# Fitting a helical binder to a DUF5675 protein

This site on a DUF5675 domain-containing protein from Flavobacteriaceae mixes aromatic and aliphatic side chains with serines and polar backbone groups. A partner must cover the greasy patches without stranding polar atoms away from water. Here that job falls to a 77-residue minibinder. All structures and binding effects below are computed predictions, not experimental findings.

Target sequence: MRLGLYRGHFPQGTIGALYLFDEFLSFTIELPWRGNQRNISAIPDGIYALKLRYSKKFEWHLLVEGVSNRDLILFHPANDALKELEGCIAPVSSLVEVAKGYSSRKALEKILERLRPYFLEKKNVIIEFKSSHFEEIILKQKKTENNDS

Starting binder: EEEERFEELLAAAEEDPSGLAELFEFVADNSDDADIYVKAFELYLKYLSSPDFDPNDPELQRAFAKFFKKFVERLDQ

Computed backbone of the complex, before any changes:
């Protein structure tokens, strides 16, 4: 089974739209693209395996396997990419701005429920990351008068 | 004619965010013009920064997601 994650890289962060075939599942947020540098960059485009994973911190979540020169790349809950992510991906139920969203845990739970039949049947779950670079596009996301939020 | 419809939808969405979903669907279905995609995307970001805007509308989210996927696909070179 193949998911598609369609991402836009902006200077402020990365927005994704996650699909299972033609079914929209969730938006995602990531750090900006910074050349796949550990801890500060979104991960590169590619086709990766997704594995179900459990940890005490995040409970049930997803591991993205096979990312070049990276370790422990997860889909896990977070609402603020710049404050909470070190290269992982956070699904969000709604976007607030390029690198922030709301209700990330609820979004992750929706994804896990939708993928559950495939994991139970031990089918390969594959995700393809496809991106465009929008860093040269001037976007008016930040307020011109708000320097510190 | 498509340009006229785009301008109508853009103007309506600029006045009332309830027009955003129709704008996104129209652009996704009818345009390959990056400037049109950027204009529609910038309007959405402007509303997201507004305290009065409710981003939790599933119809709007699906329309934007369709729009955004096309935006990424059409500029993916």
């Amino acid at each position: 089974m193949r998911l598609g994650l369609y991402r836009g890289h902006f200077p402020q962060g990365t927005i994704g739209a996650l699909y299972l075939f033609d079914e929209f599942l969730s938006f995602t947020i990531e750090l900006p693209w910074r050349g796949n540098q550990r801890n500060i960059s979104a991960i590169p485009d590619g086709i990766y395996a997704l594995k179900l994973r459990y940890s005490k911190k995040f409970e049930w979540h997803l591991l993205v396997e096979g990312v070049s020169n990276r370790d422990l790349i997860l889909f896990h809950p977070a609402n603020d990419a710049l404050k909470e992510l070190e290269g992982c991906i956070a699904p969000v139920s709604s976007l607030v701005e390029v690198a922030k969203g709301y209700s990330s845990r609820k979004a992750l739970e929706k994804i896990l429920e939708r993928l559950r039949p495939y994991f139970l049947e031990k089918k390969n779950v594959i995700i393809e990351f496809k991106s465009s670079h929008f860093e040269e596009i001037i976007l008016k996301q930040k307020k011109t008068e708000n320097n510190d939020s | 004619e498509e340009e006229e419809r785009f301008e109508e939808l853009l103007a309506a969405a600029e006045e009332d965010p309830s027009g955003l979903a129709e704008l996104f669907e129209f652009v996704a279905d009818n345009s390959d013009d990056a400037d049109i995609y950027v204009k529609a995307f910038e309007l959405y970001l402007k509303y997201l920064s507004s305290p009065d805007f409710d981003p939790n509308d599933p119809e709007l989210q699906r329309a934007f997601a369709k729009f955004f996927k096309k935006f990424v696909e059409r500029l993916d070179q």

Each candidate is made from the incumbent, the best design so far, and compared with it. Mutations are always in the binder.

## The nonpolar faces of binder helices 3 and 4

Is Phe41Gln with Leu48Pro and Phe64Trp an upgrade over the starting binder? No, it is predicted to be a large downgrade.

On helix 3, Phe41 rests against target Phe10, Ile15 and Leu139, whereas glutamine meets Phe10 and Phe134. Leu48 covers target Leu95 and Val96, but proline only grazes Val96 and may distort the helix. On helix 4, Trp64 keeps target Phe27 and adds Ile15 and Leu95. Damage along helix 3 plausibly outweighs that gain, though no mutation is isolated.

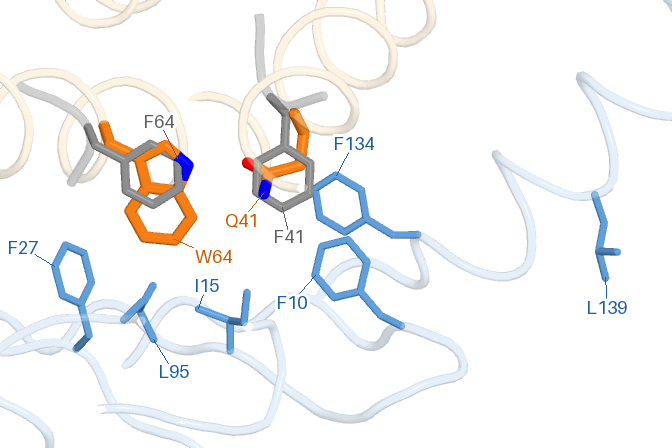
Phe64Trp and Phe41Gln near target Phe10, Ile15, Phe27 and Leu95, with old side chains gray, new ones orange and target residues blue. Throughout, dashed lines are the polar contacts of just the one model drawn; a bond that most other predictions lack is treated as absent in the text.

What would you expect from Asp35Gln, Lys39Arg and Leu48Met together? Expect weaker binding, likely.

Binder positions 35 and 39, on helix 3, have no lasting contact with the target before or after, and Met48 keeps leucine's partners. Elsewhere, binder Asn56 loses its hydrogen bond to target Ser94, while binder Glu42 gains one to the backbone of target Lys140. These contacts do not clearly explain the decline.

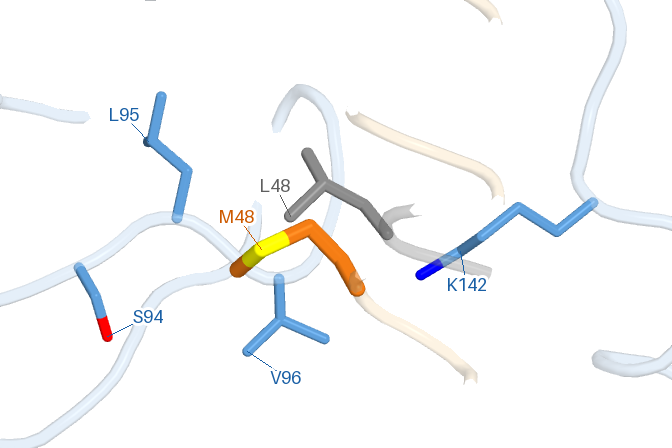
Leu48Met beside target Ser94, Leu95 and Val96.

How does Gln61Lys change affinity for the target? The model leaves it about unchanged.

At this helix 4 position, both residues lie against target Phe27 and hydrogen-bond to the backbone of target Ser93. Each carries a donor at the end of a flexible carbon chain, which probably lets them do the same job. The starting binder remains the incumbent.

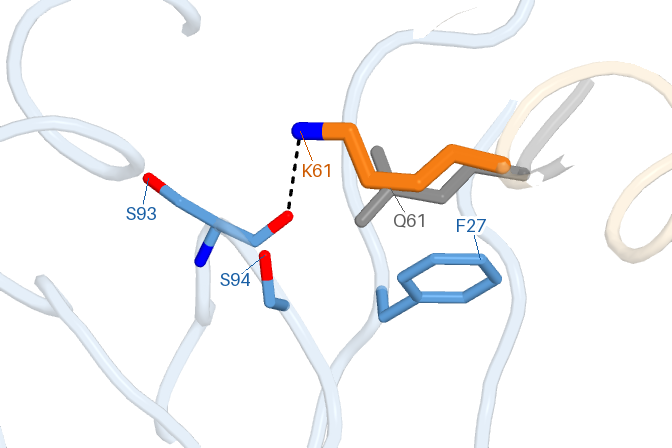
Gln61Lys beside target Phe27, Ser93 and Ser94.

## Along the target's strands

Is Gln61Asn with Phe68Leu and Leu75Asp an upgrade over the incumbent? Yes, it is a predicted upgrade, and all three mutations carry forward.

All lie on helix 4. The shorter Asn61 stays against target Phe27 but moves its hydrogen bond from Ser93 to Ser94. Phe68 contacts target Arg7, Phe10 and Ile15, whereas Leu68 settles among Tyr6, Ile15, Gly16 and Phe134. Asp75 trades leucine's contact with target Phe134 for a hydrogen bond to Ser132, and a carboxylate is a natural partner for serine. Any of these could help, so the credit belongs to the set.

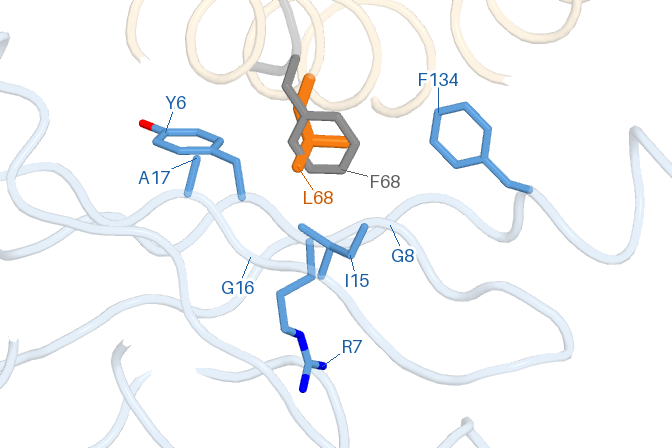
Phe68Leu among target Tyr6, Arg7, Ile15, Gly16 and Phe134.

What would you expect if Asp35Gln, Lys39Arg and Leu68Val were applied to this new incumbent? Expect binding to weaken.

Here binder Asp35 hydrogen-bonds to target Gln141, which Gln35 and Arg39 merely brush. Val68 gives up leucine's packing and only skims target Tyr6 and Gly8. Either the lost hydrogen bond or valine's shorter reach could be responsible.

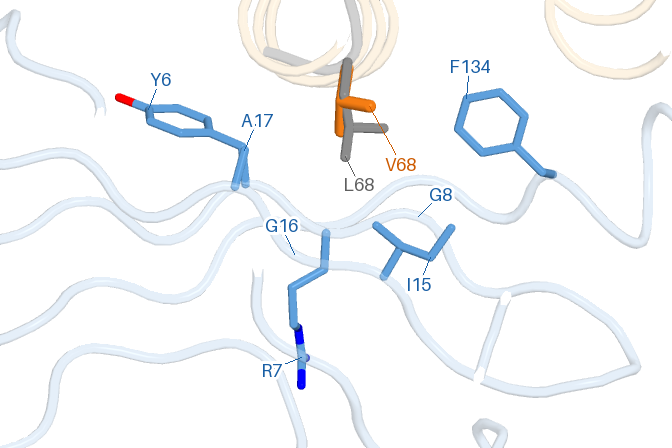
Leu68Val among target Tyr6, Gly8, Ile15 and Phe134.

## Around target Leu95 and Val96

How does Leu48Met alone change affinity? It is predicted to stay about the same.

Methionine preserves the contacts with target Leu95 and Val96 and extends to Glu97. A flexible hydrophobic side chain of similar size seems an adequate substitute, but the added contact brings no evident benefit. Leucine stays.

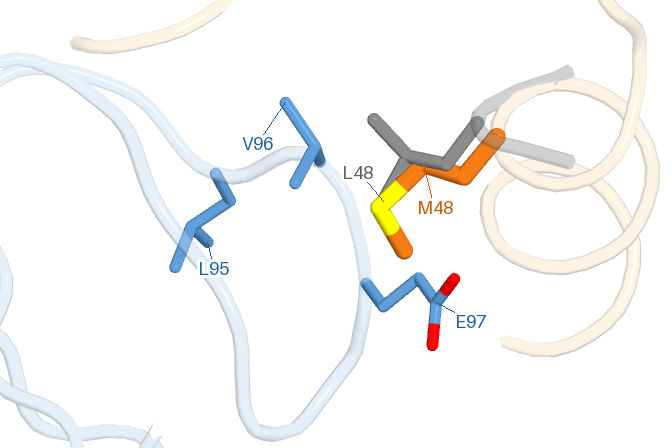
Leu48Met beside target Leu95, Val96 and Glu97.

Is Leu48Asp an upgrade for binding? No, the model makes it a severe downgrade.

Aspartate leaves target Leu95 and scarcely reaches Val96 and Glu97, and binder Asn61 loses its hydrogen bond to target Ser94. The likely cost is replacing hydrophobic cover with a short, charged group that prefers water. Repulsion from target Glu97 may add to it.

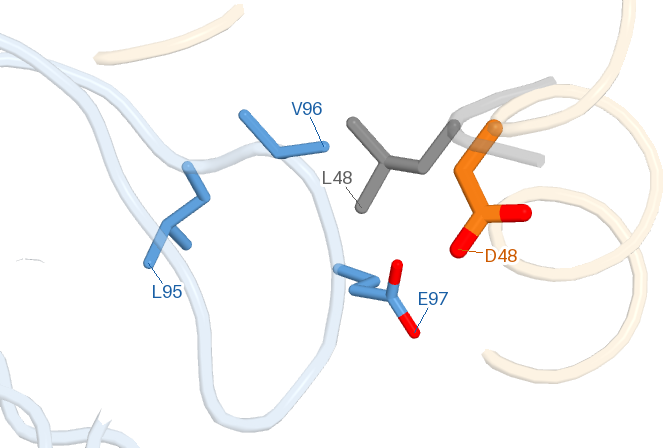
Leu48Asp beside target Leu95, Val96 and Glu97.

## Around target Ser131, Ser132 and Phe134

What would you expect from Leu48Pro, Asn61Asp and Phe71Asn? Expect much weaker binding.

Pro48 retains target Val96 but loses Leu95. Asp61 remains against target Phe27 without the bond to Ser94. On helix 4, Phe71 spans target Ser132, Phe134 and Ile137; asparagine bonds to Ser132 and keeps Phe134 but releases Ile137. Binder Leu68 also slips off target Tyr6 and Ile15. Widespread loss of nonpolar packing is a reasonable explanation, although the blame cannot be divided.

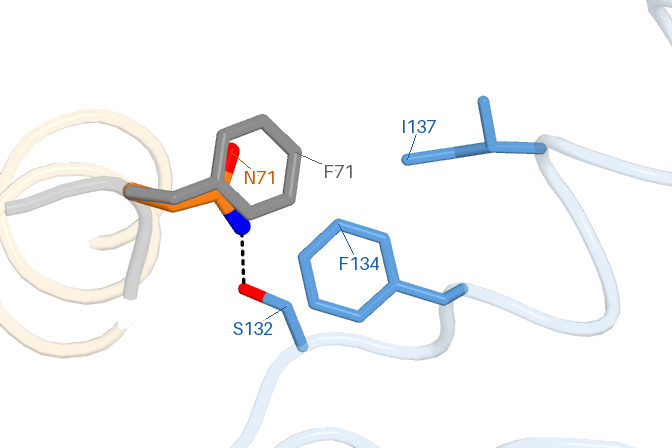
Phe71Asn beside target Ser132, Phe134 and Ile137.

How does Asp76Asn change affinity? It raises the predicted affinity, and this candidate becomes the incumbent.

Near the end of helix 4, Asp76 makes only glancing contact with target Lys130. Asn76 forms a hydrogen bond to the backbone of target Ser131. The neutral amide is nearly the same size as the carboxylate, but it can donate hydrogen bonds and is easier to remove from water. Either property may explain the gain.

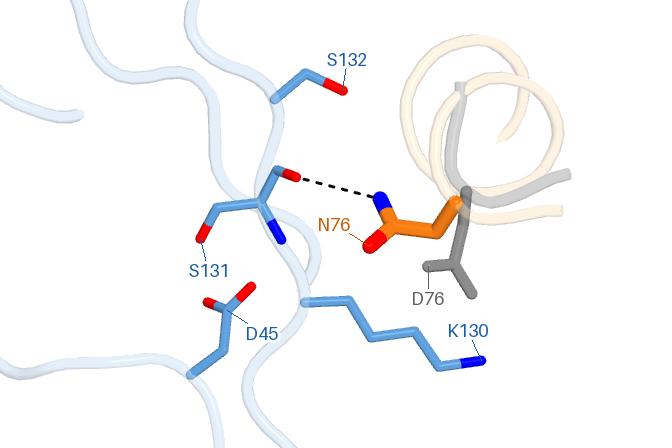
Asp76Asn beside target Lys130, Ser131 and Ser132.

## Across the two contact helices

Is Asp35Gln with Lys39Arg and Leu68Val an upgrade now that the binder carries Asn76? No, it is again a computed downgrade.

This time Gln35 makes fuller contact with target Gln141 than aspartate does, and position 39 remains unengaged. Val68 again surrenders leucine's packing, leaving a faint touch on target Tyr6. That recurring loss makes valine the leading suspect.

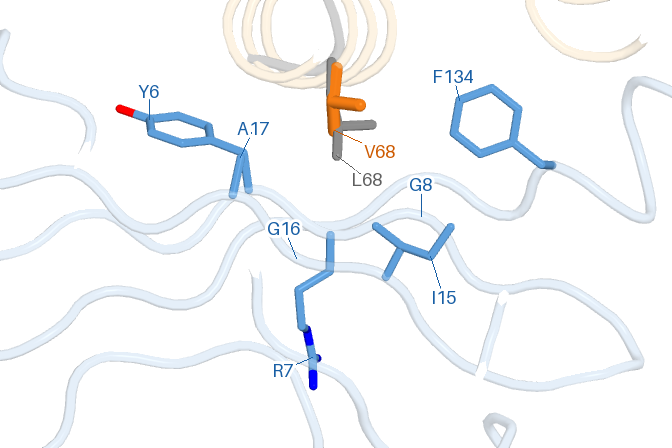
Leu68Val among target Tyr6, Ile15, Gly16 and Phe134.

What would you expect from Leu48Met on this incumbent? Expect roughly unchanged binding.

Methionine again adds target Glu97 to Leu95 and Val96. Nearby, binder Pro55 gains target Val96, while binder Leu45 loses target Val98. The packing appears to be redistributed without improving, and leucine is retained.

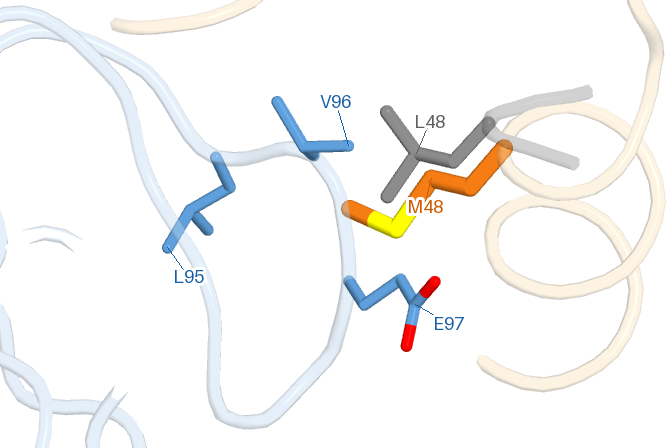
Leu48Met with target Leu95, Val96 and Glu97.

How do Ala65Arg, Leu68Asn and Glu73Tyr together change affinity? They are predicted to lower it sharply.

In the incumbent's helix 4, Ala65 nestles against target Tyr19 and Phe24, while Leu68 and Glu73 both meet target Tyr6. The candidate cannot be placed reliably on the target, so its contacts are unknown. Crowding by arginine and the loss of leucine's hydrophobic surface are plausible causes, but remain conjecture.

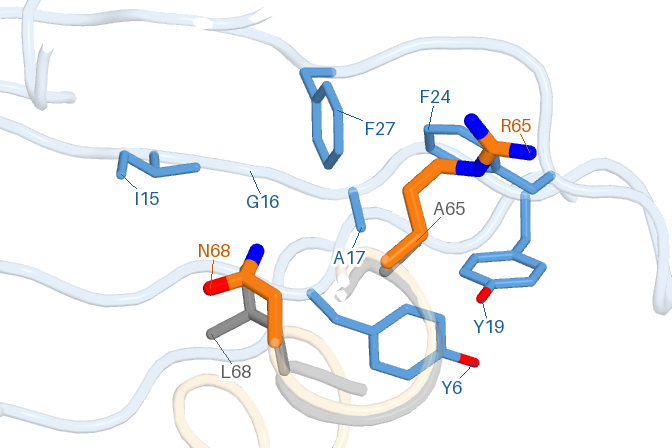
Leu68Asn and Ala65Arg, overlaid on the incumbent's pose, near target Tyr6, Ile15, Tyr19 and Phe24.

Is Ala34Leu an upgrade over the incumbent? No, its modelled binding is a step down.

On helix 3, Ala34 sits against target Ile137. Leucine, despite its size, only brushes target Ile137 and Gln141. Perhaps the methyl group allows a close approach that a bulkier side chain cannot match.

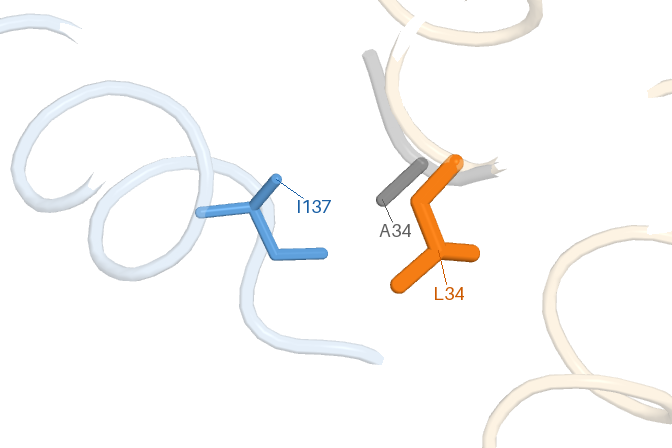
Ala34Leu beside target Ile137.

What would you expect from Leu68Val by itself? Expect weaker binding, probably.

Leucine's contacts with target Tyr6, Ile15, Gly16 and Phe134 shrink to a light touch on Tyr6. Valine is hydrophobic too, but it is shorter and branches nearer the backbone, so it apparently cannot fill the space. It also favors helices less. This mutation could account for the declines seen when it accompanies Asp35Gln and Lys39Arg, though that does not show those two to be harmless.

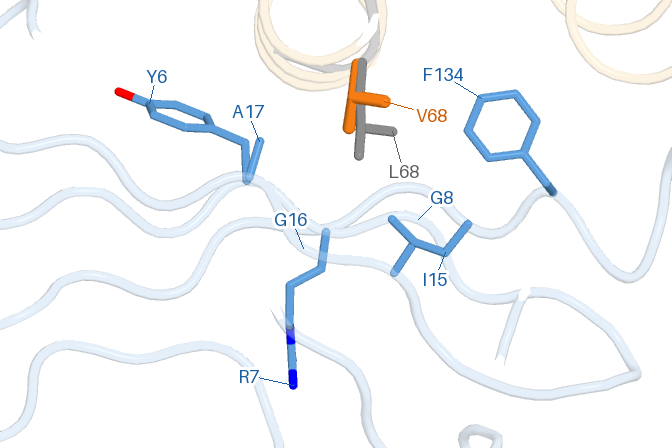
Leu68Val with target Tyr6, Ile15, Gly16 and Phe134.

How does Ala65Tyr change affinity? It lowers the computed affinity greatly.

Tyrosine keeps target Tyr19 and Phe24 and adds Tyr6. However, the backbone hydrogen bonds from binder positions 65 and 66 to target Tyr19 disappear, as does the bond from binder Asn61 to target Ser94. The ring probably wedges helix 4 out of position, costing more than the added packing returns.

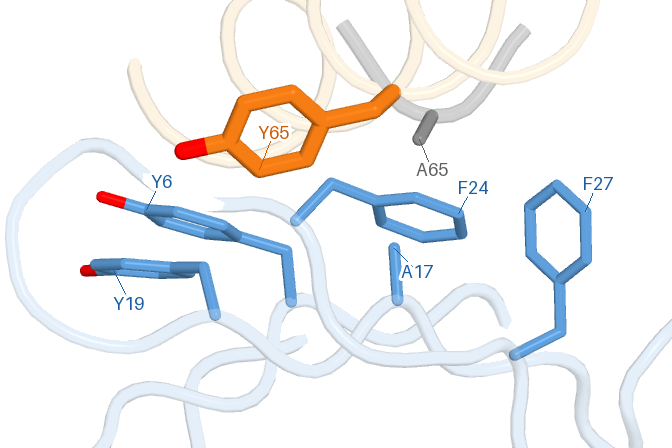
Ala65Tyr among target Tyr6, Tyr19, Phe24 and Phe27.

Is Tyr37Leu an upgrade for binding? No, the prediction is a downgrade.

Tyr37, on helix 3, just reaches target Phe134, and leucine makes no persistent contact. Binder Phe41 also loses target Ile15, and binder Asp35 comes near the similarly charged target Glu145. Tyrosine may therefore matter indirectly, by helping to position its helix.

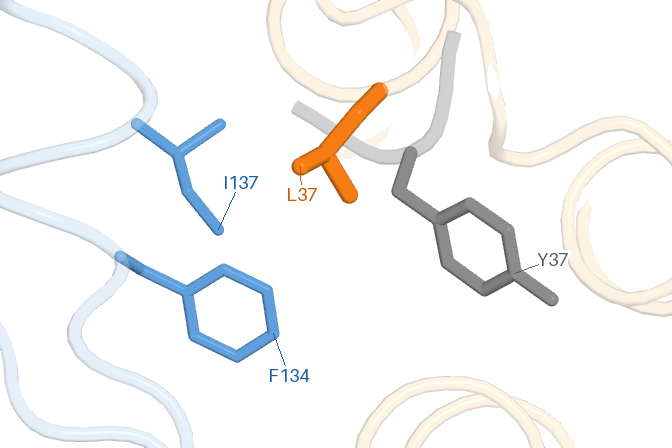
Tyr37Leu near target Phe134 and Ile137.

## The whole interface

The best design overall carries Gln61Asn, Phe68Leu, Leu75Asp and Asp76Asn. It is predicted to bind better than the starting binder, and its interface is modelled with confidence.

Final binder: EEEERFEELLAAAEEDPSGLAELFEFVADNSDDADIYVKAFELYLKYLSSPDFDPNDPELNRAFAKFLKKFVERDNQ

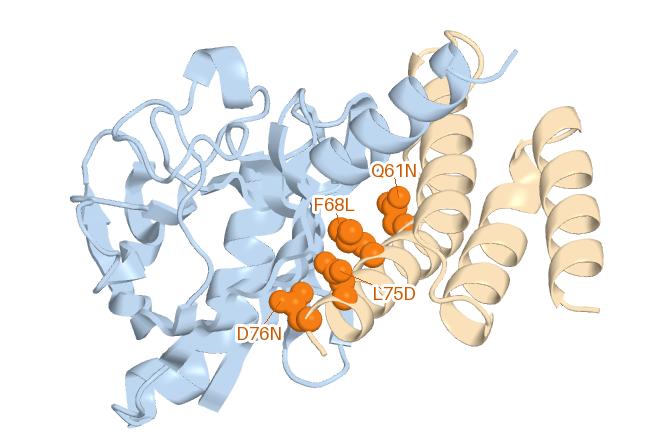
The final complex, with the target pale blue, the binder pale orange and the side chains that differ from the start as orange spheres.

The predictions favor hydrophobic side chains of the appropriate reach. Binder position 48 takes leucine or methionine over target Leu95 and Val96, and position 68 prefers leucine to valine. Binder Phe41, Phe64 and Phe71 supply aromatic packing, although none is varied alone, and Tyr37 seems to support the fit. At binder positions 34 and 65, alanine does better than the larger residues tried.

Polar groups are favored where helix 4 meets the target's serines: Asn61 with target Ser94, Asp75 with target Ser132, and Asn76 with the backbone of target Ser131. Of these, only Asn76 shows its benefit in isolation.

The predictions argue against aspartate at binder position 48, and probably proline too, against shortening Leu68 or Tyr37, and against adding bulk at Ala34 or especially Ala65, where a small side chain appears to let the binder's backbone reach target Tyr19.